# Nanobody substitutions at a helical site on a DUF4164 protein

The starting design is a 125-residue nanobody (VHH) that sits against helices of a DUF4164 domain-containing protein from Labrys. All structures and binding effects described here are computed rather than measured.

Target sequence: MTQPISSQDLLTRRLRLVAGLSALNEQALKLTQVIAGVDMEVLRLELALKQAPAEGELARELRCDLQAMRESADVTAGRQRECAGRIETAEQEIEELDRLLRQAVEREGRAP

Starting design: QVQLVESGGGLVQPGGSLRLSCAASGFTFSDSRMNWVRQPPGKGLEWVSDISPDGSDTTYADSVEGRFTIIRDNDKKMVYLQMTSLKTEDTAVYYCARGGSRLTAFLVIQLLDYEGQGTQVTVSS

In silico complex, binder last:
Amino acid sequence: MTQPISSQDLLTRRLRLVAGLSALNEQALKLTQVIAGVDMEVLRLELALKQAPAEGELARELRCDLQAMRESADVTAGRQRECAGRIETAEQEIEELDRLLRQAVEREGRAP
Amino acid sequence: QVQLVESGGGLVQPGGSLRLSCAASGFTFSDSRMNWVRQPPGKGLEWVSDISPDGSDTTYADSVEGRFTIIRDNDKKMVYLQMTSLKTEDTAVYYCARGGSRLTAFLVIQLLDYEGQGTQVTVSS
């Protein structure tokens, strides 16, 4: 059996997890901004396509751009779900580390 | 899967020349307007140039007009940026992206839905 993890080691792990969680939250905010941009561009492209001549290079370009934005929306939605899952996992790990830390501090403070 | 791979960057002196290349796959290249976009150190994305699907219409940012030339080869699915008379302010990471608007091109780059990480151009005396 391995020795119990010291309070110092647990605090080090916690600091790393908190730094990682902060980076994940920043990423989540950036993804929200990108999704808003994609949604706005889709609306612009749909309007432009309705107003373009039905045939020709412009209409083909607009349909290609619209497809690119719809593909990007699907990719971004996947990245959002992945990011949200990693945030949840990190929060659960911090909760468990806090439990283990309280136990380690109590153990290390006991009189012999 | 969409891929855009940039290459050809490097270190050059002011007044020098470089030719950037972009290899495209995974989408209908000949229907897409293609763009070059750059990111100077510590700054946001800056649109540089675009070229229509058939190559007949090209547009340039004021800061590069007369010095840079955008070219495409639809048979090889390649886009190029011929840069001459380079200045220190041209130092940036250069990206290629599809998009009929600058916003579409920026969104494609921000999503990193292709493998390329751009190509670094450094102009230093």

Numbering is sequential along each chain, not an antibody scheme. The binder's Leu107 rests on target Gly37, Val38, Glu41 and Met69, amid largely polar contacts. Binder Arg33 and Arg98 form salt bridges with target Glu61 and Glu71, respectively, while binder Ser101 and Thr104 hydrogen-bond to target Glu41. This design is the first running best.

## L111A/L112A

Binder Leu111 lies against target Val34, Ser72 and Thr76 and makes a backbone hydrogen bond to Arg79; its neighbour Leu112 has no lasting contact. The double alanine variant is predicted to engage the target far more strongly and becomes the running best.

Ala111 retains Ser72 and the backbone bond, Ala112 grazes Arg79, and binder Gln110 gains its own backbone bond to that arginine. Smaller side chains may let the loop settle closer.

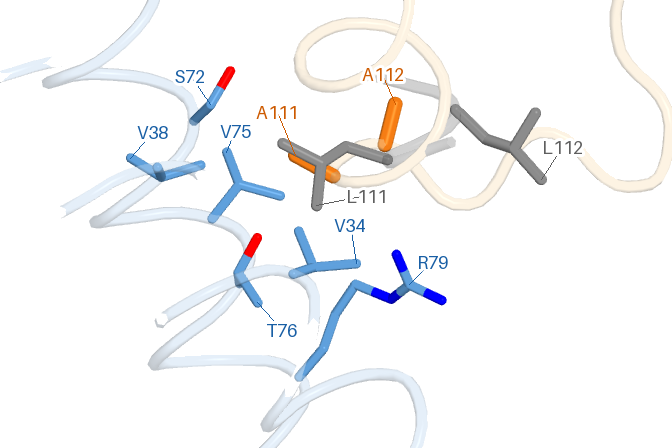
L111A/L112A near target Val34, Ser72 and Arg79, with old side chains gray, new ones orange and target residues blue. Each close-up shows one of several predicted models, with close polar atoms joined by dashes; the text counts only contacts that most of the models share.

## P53K/L107V

Binder Pro53 touches target Glu57 and Glu61, while Leu107 covers the patch around target Val38. In this variant, the modelled association is weaker than in the running best.

Lys53 pairs with Glu57 but approaches the like-charged target Arg60, which loses its salt bridge to binder Asp31. Val107 no longer reaches target Glu41. Either change could contribute.

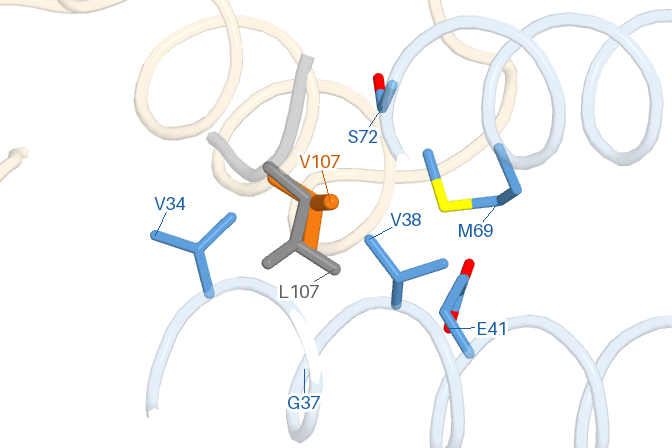
L107V beside target Gly37, Val38, Glu41 and Met69.

## T28P/G99R

Binder Thr28 and Gly99 only brush target Cys64 and Asp65, respectively. Introducing T28P/G99R brings a large decline in predicted binding.

No reliable pose emerges to explain it, although arginine may not fit the space glycine occupies.

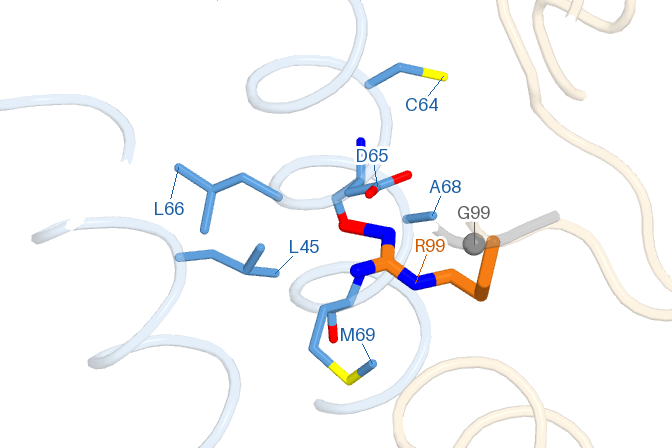
G99R near target Cys64, Asp65 and Ala68.

## Q110S/D113T

Binder Gln110 makes a backbone hydrogen bond to target Arg79, against which binder Asp113 also rests. Following Q110S/D113T, the complex shows impaired binding in the model.

Ser110 trades that bond for contact with target Val34, and Thr113 scarcely reaches Arg79. Loosening both holds on the arginine plausibly explains the decline.

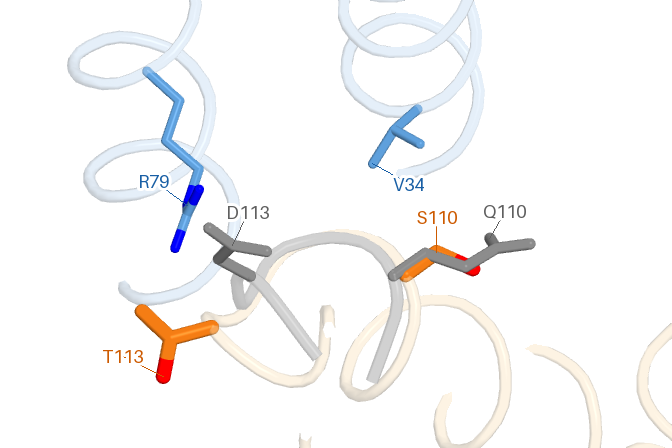
Q110S/D113T with target Val34 and Arg79.

## D31S/S32N

Binder Asp31 forms a salt bridge with target Arg60, and the adjacent Ser32 skims target Cys64. The variant is expected to bind much more loosely than the running best.

Its placement is uncertain, so contacts cannot identify the cause.

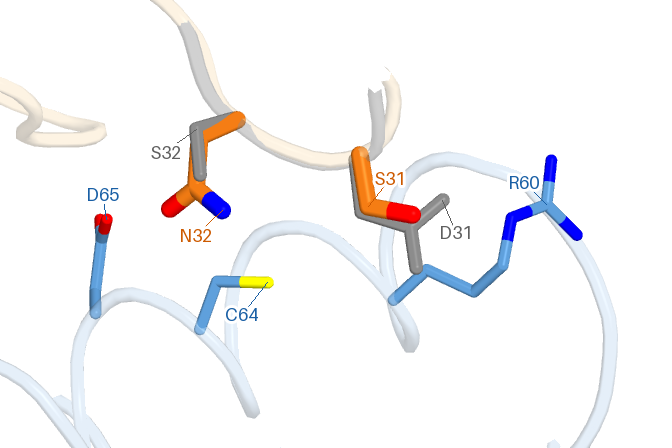
D31S/S32N laid onto the earlier pose, near target Arg60, Cys64 and Asp65.

## G99Y/G100I

Binder Gly99 grazes target Asp65, to which Gly100 makes a backbone hydrogen bond. The variant is computed to engage the target far less strongly.

It has no dependable pose. The glycines may provide a close approach or backbone shape that bulky residues cannot.

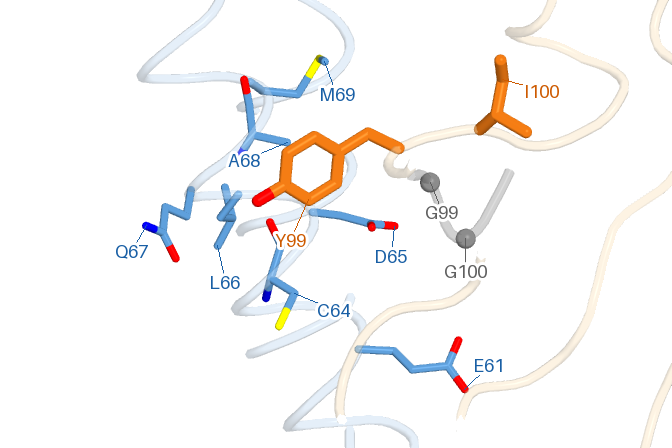
G99Y/G100I laid onto the earlier pose, near target Cys64, Asp65 and Ala68.

## S32L/V108I

Binder Ser32 lightly touches target Cys64, as binder Val108 does target Ala68, Met69 and Ser72. In this variant, predicted binding is much weaker.

Leu32 packs against Cys64 and Ile108 against Met69, but binder Asp31 and Pro53 lose target Arg60 and Glu61, respectively. The added bulk may displace neighbouring loops.

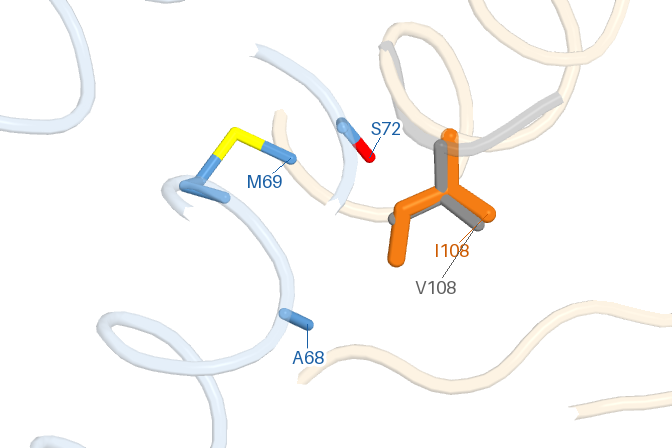
V108I beside target Ala68, Met69 and Ser72.

## P53K/Q110W

Binder Pro53 rests on target Glu57 and Glu61, and Gln110 has its backbone bond to target Arg79. Introducing P53K/Q110W gives no clear shift in predicted binding, and the running best stands.

Lys53 again pairs with Glu57 near target Arg60, which parts from binder Asp31. Trp110 exchanges the Arg79 bond for packing against target Val34. Gains and losses may cancel.

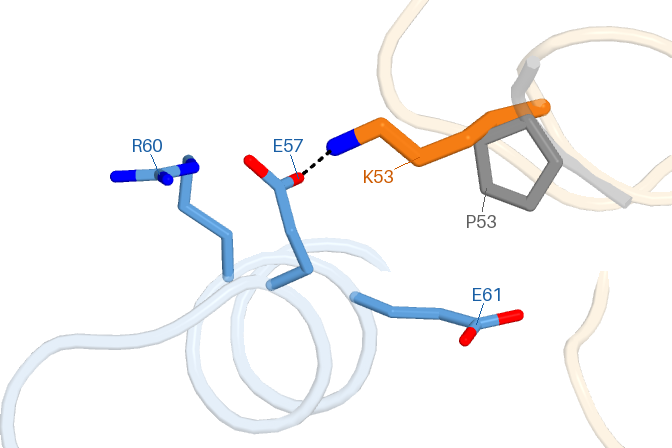
P53K among target Glu57, Arg60 and Glu61.

## Q110L/D113G

Binder Gln110 and Asp113 meet target Arg79 through a backbone bond and packing, respectively. Following Q110L/D113G, the modelled complex shows improved binding, and both substitutions are carried forward.

Leu110 keeps the bond, while Gly113 hardly touches Arg79. No new contact explains the gain, though leucine may suit the nonpolar surroundings of target Val34.

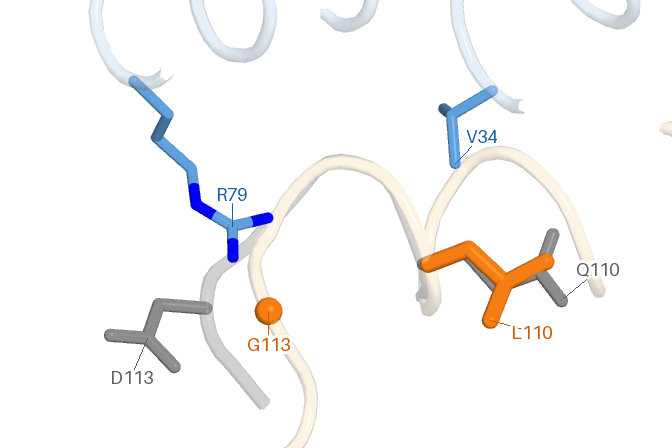
Q110L/D113G with target Val34 and Arg79.

## R33H/A111D

Binder Arg33 pairs with target Glu61, and binder Ala111 touches target Ser72 and bonds to Arg79 through the backbone. The variant is predicted to be a far looser binder.

It cannot be placed with confidence. Mostly neutral histidine would replace the salt bridge poorly, and aspartate may be costly to bury.

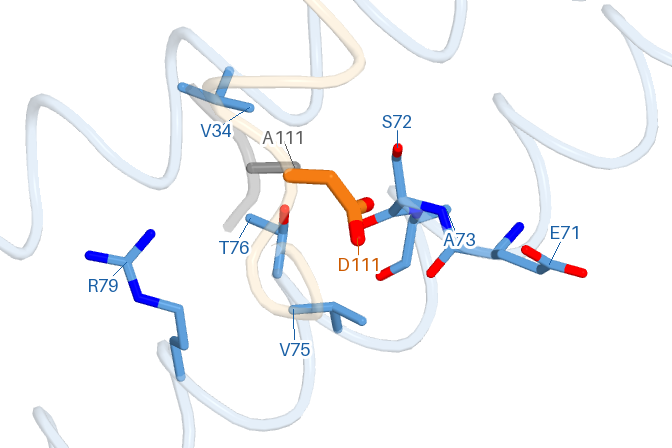
A111D laid onto the earlier pose, near target Ser72, Thr76 and Arg79.

## S32F/A111F

Binder Ser32 skims target Cys64, while Ala111 holds target Ser72 and Arg79. In the prediction, the double phenylalanine variant engages the target far less strongly.

Phe32 reaches target Cys64 and Gln67; Phe111 keeps the Arg79 bond but leaves Ser72 for target Val34 and Val38. Despite new backbone bonds elsewhere, binder Asp31 loses its salt bridge and Pro53 its contact with target Glu61. The rings probably alter how the binder sits.

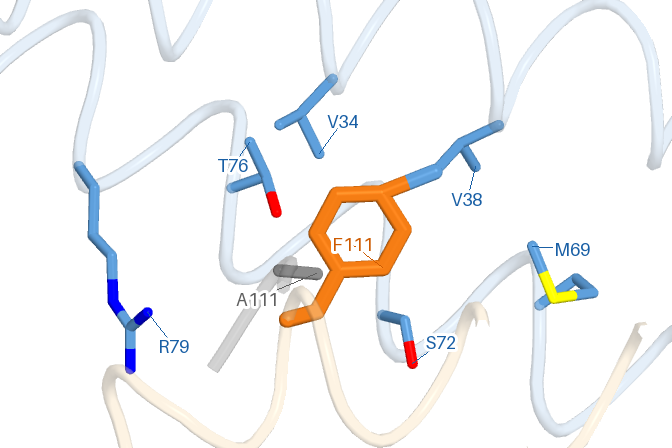
A111F near target Val34, Val38, Ser72 and Arg79.

## D31H/L110K

Binder Asp31 lies against target Arg60 and Cys64, forming a salt bridge with the former, and Leu110 bonds to target Arg79. In this variant, computed binding is about as strong as in the running best, which is retained.

His31 keeps the packing without the bridge, while Lys110 keeps the backbone bond and adds target Val34. The bridge appears dispensable, unless the added packing compensates.

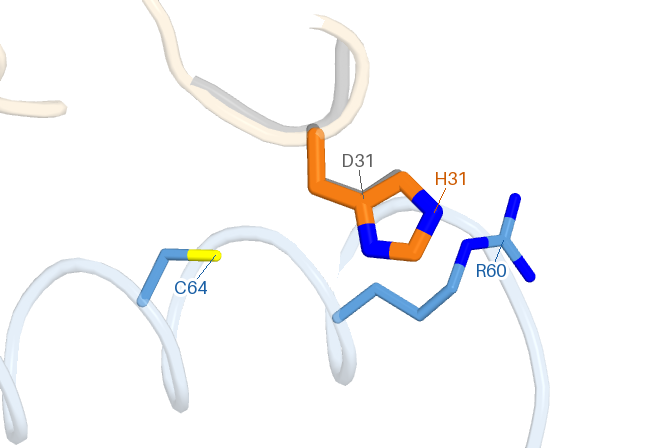
D31H beside target Arg60 and Cys64.

## T28V/A111D

Binder Thr28 brushes target Cys64, and Ala111 contacts target Ser72 and Arg79. Introducing T28V/A111D produces a steep decline in predicted binding.

Val28 remains peripheral. Asp111 hydrogen-bonds to Ser72, but both it and binder Leu110 lose their backbone bonds to Arg79, suggesting that the carboxylate disturbs the loop.

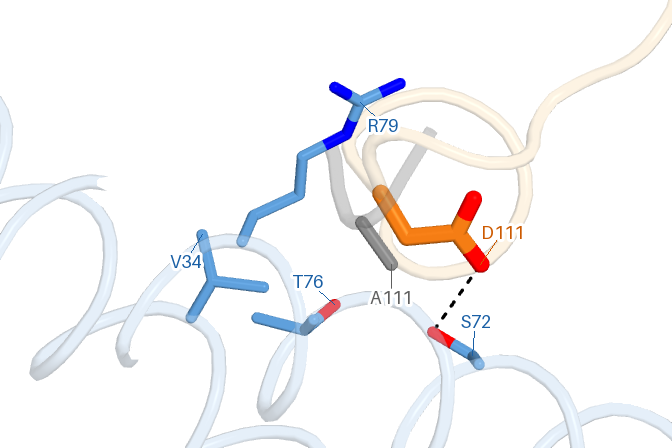
A111D near target Val34, Ser72, Thr76 and Arg79.

## P53K/A111L

Binder Pro53 touches target Glu61, while Ala111 sits against target Ser72. Following P53K/A111L, the complex is predicted to show severely impaired binding.

No trustworthy pose results. Because P53K is tolerated alongside Q110W, suspicion falls on the bulk restored at position 111.

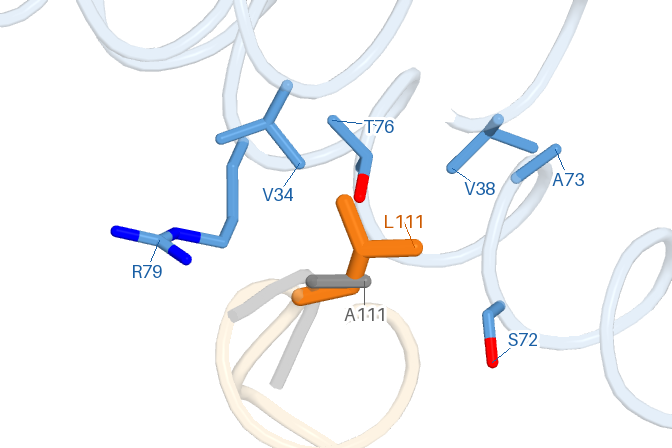
A111L laid onto the earlier pose, near target Val34, Ser72 and Thr76.

## A112S/G113L

Binder Ala112 and Gly113 make only glancing contact with target Arg79. The variant is expected to bind far more loosely.

Ser112 grazes target Val75, and Leu113 finds no steady partner. These contacts explain little; the cost may lie in loop conformation.

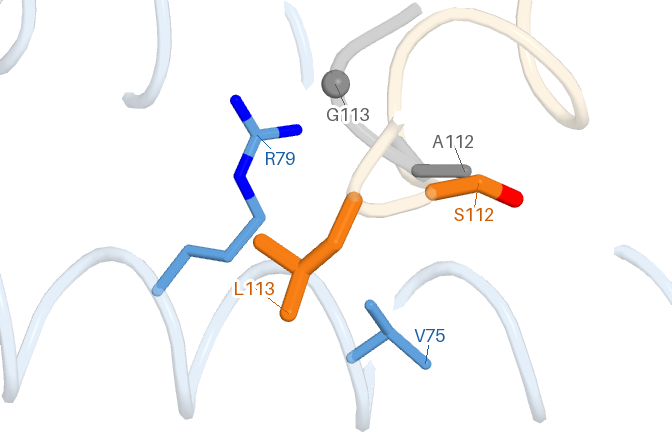
A112S/G113L near target Val75 and Arg79.

## S32N/T104V

Binder Ser32 skims target Cys64, while binder Thr104 hydrogen-bonds to target Glu41 and rests on Asp65. The variant is predicted to engage the target more strongly and becomes the running best.

Asn32 packs against Cys64, Val104 against Glu41 and Asp65, and binder Leu110 against target Val34. Binder Asp31, Pro53 and Ser101 lose interactions with target Arg60, Glu61 and Glu41, respectively. Valine resembles threonine in shape, and better packing may outweigh the lost hydrogen bonds, but neither substitution can be credited alone.

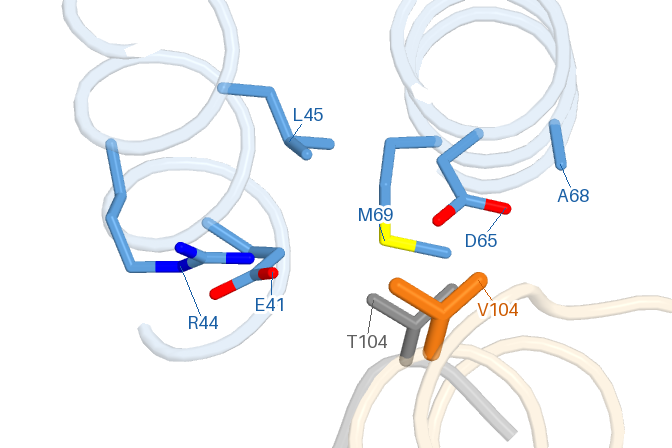
T104V near target Glu41, Leu45, Asp65 and Met69.

## D31S/V108L

Binder Asp31 now only brushes target Arg60 and Cys64, as Val108 does target Ala68, Met69 and Ser72. In this variant, modelled binding is weaker.

Ser31 grazes Cys64 and Leu108 presses on Ala68 and Met69, while binder Leu110 loses its bond to target Arg79 and Ala111 its Ser72 contact. The longer side chain may lift the loop.

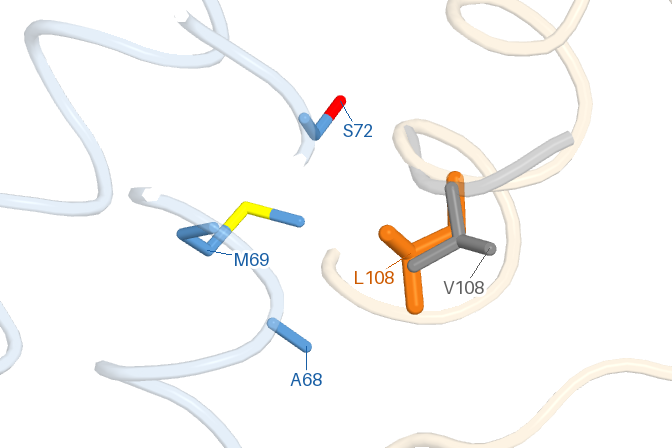
V108L beside target Ala68, Met69 and Ser72.

## The resulting design and the target's preferences

The best design overall carries S32N/T104V/Q110L/L111A/L112A/D113G. It is predicted to bind far better than the starting design, through a confidently modelled interface.

Final design: QVQLVESGGGLVQPGGSLRLSCAASGFTFSDNRMNWVRQPPGKGLEWVSDISPDGSDTTYADSVEGRFTIIRDNDKKMVYLQMTSLKTEDTAVYYCARGGSRLVAFLVILAAGYEGQGTQVTVSS

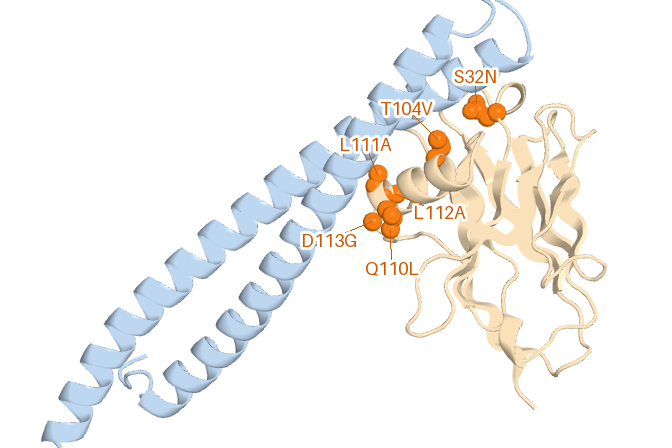
The final complex, with the target pale blue, the binder pale orange and side chains that differ from the start as orange spheres.

The predictions favor a binder with arginines at 33 and 98 opposite target Glu61 and Glu71, leucine at 107 on the patch around target Val38 and Met69, and glycines at 99 and 100 beside target Asp65. Binder Leu110 and Ala111 hold target Arg79 through backbone bonds while packing on target Val34 and Ser72. Position 110 accepts several long side chains, whereas 111 fares best small and uncharged, followed by Ala112 and Gly113. Binder Asn32 and Val104 together add compact packing on target Cys64, Glu41 and Asp65.

The predictions disfavor large hydrophobic residues at binder position 32, enlarging Val108, replacing the loop glycines, and bulk or negative charge at 111. Since every variant changes two residues, these preferences for individual positions remain inferences.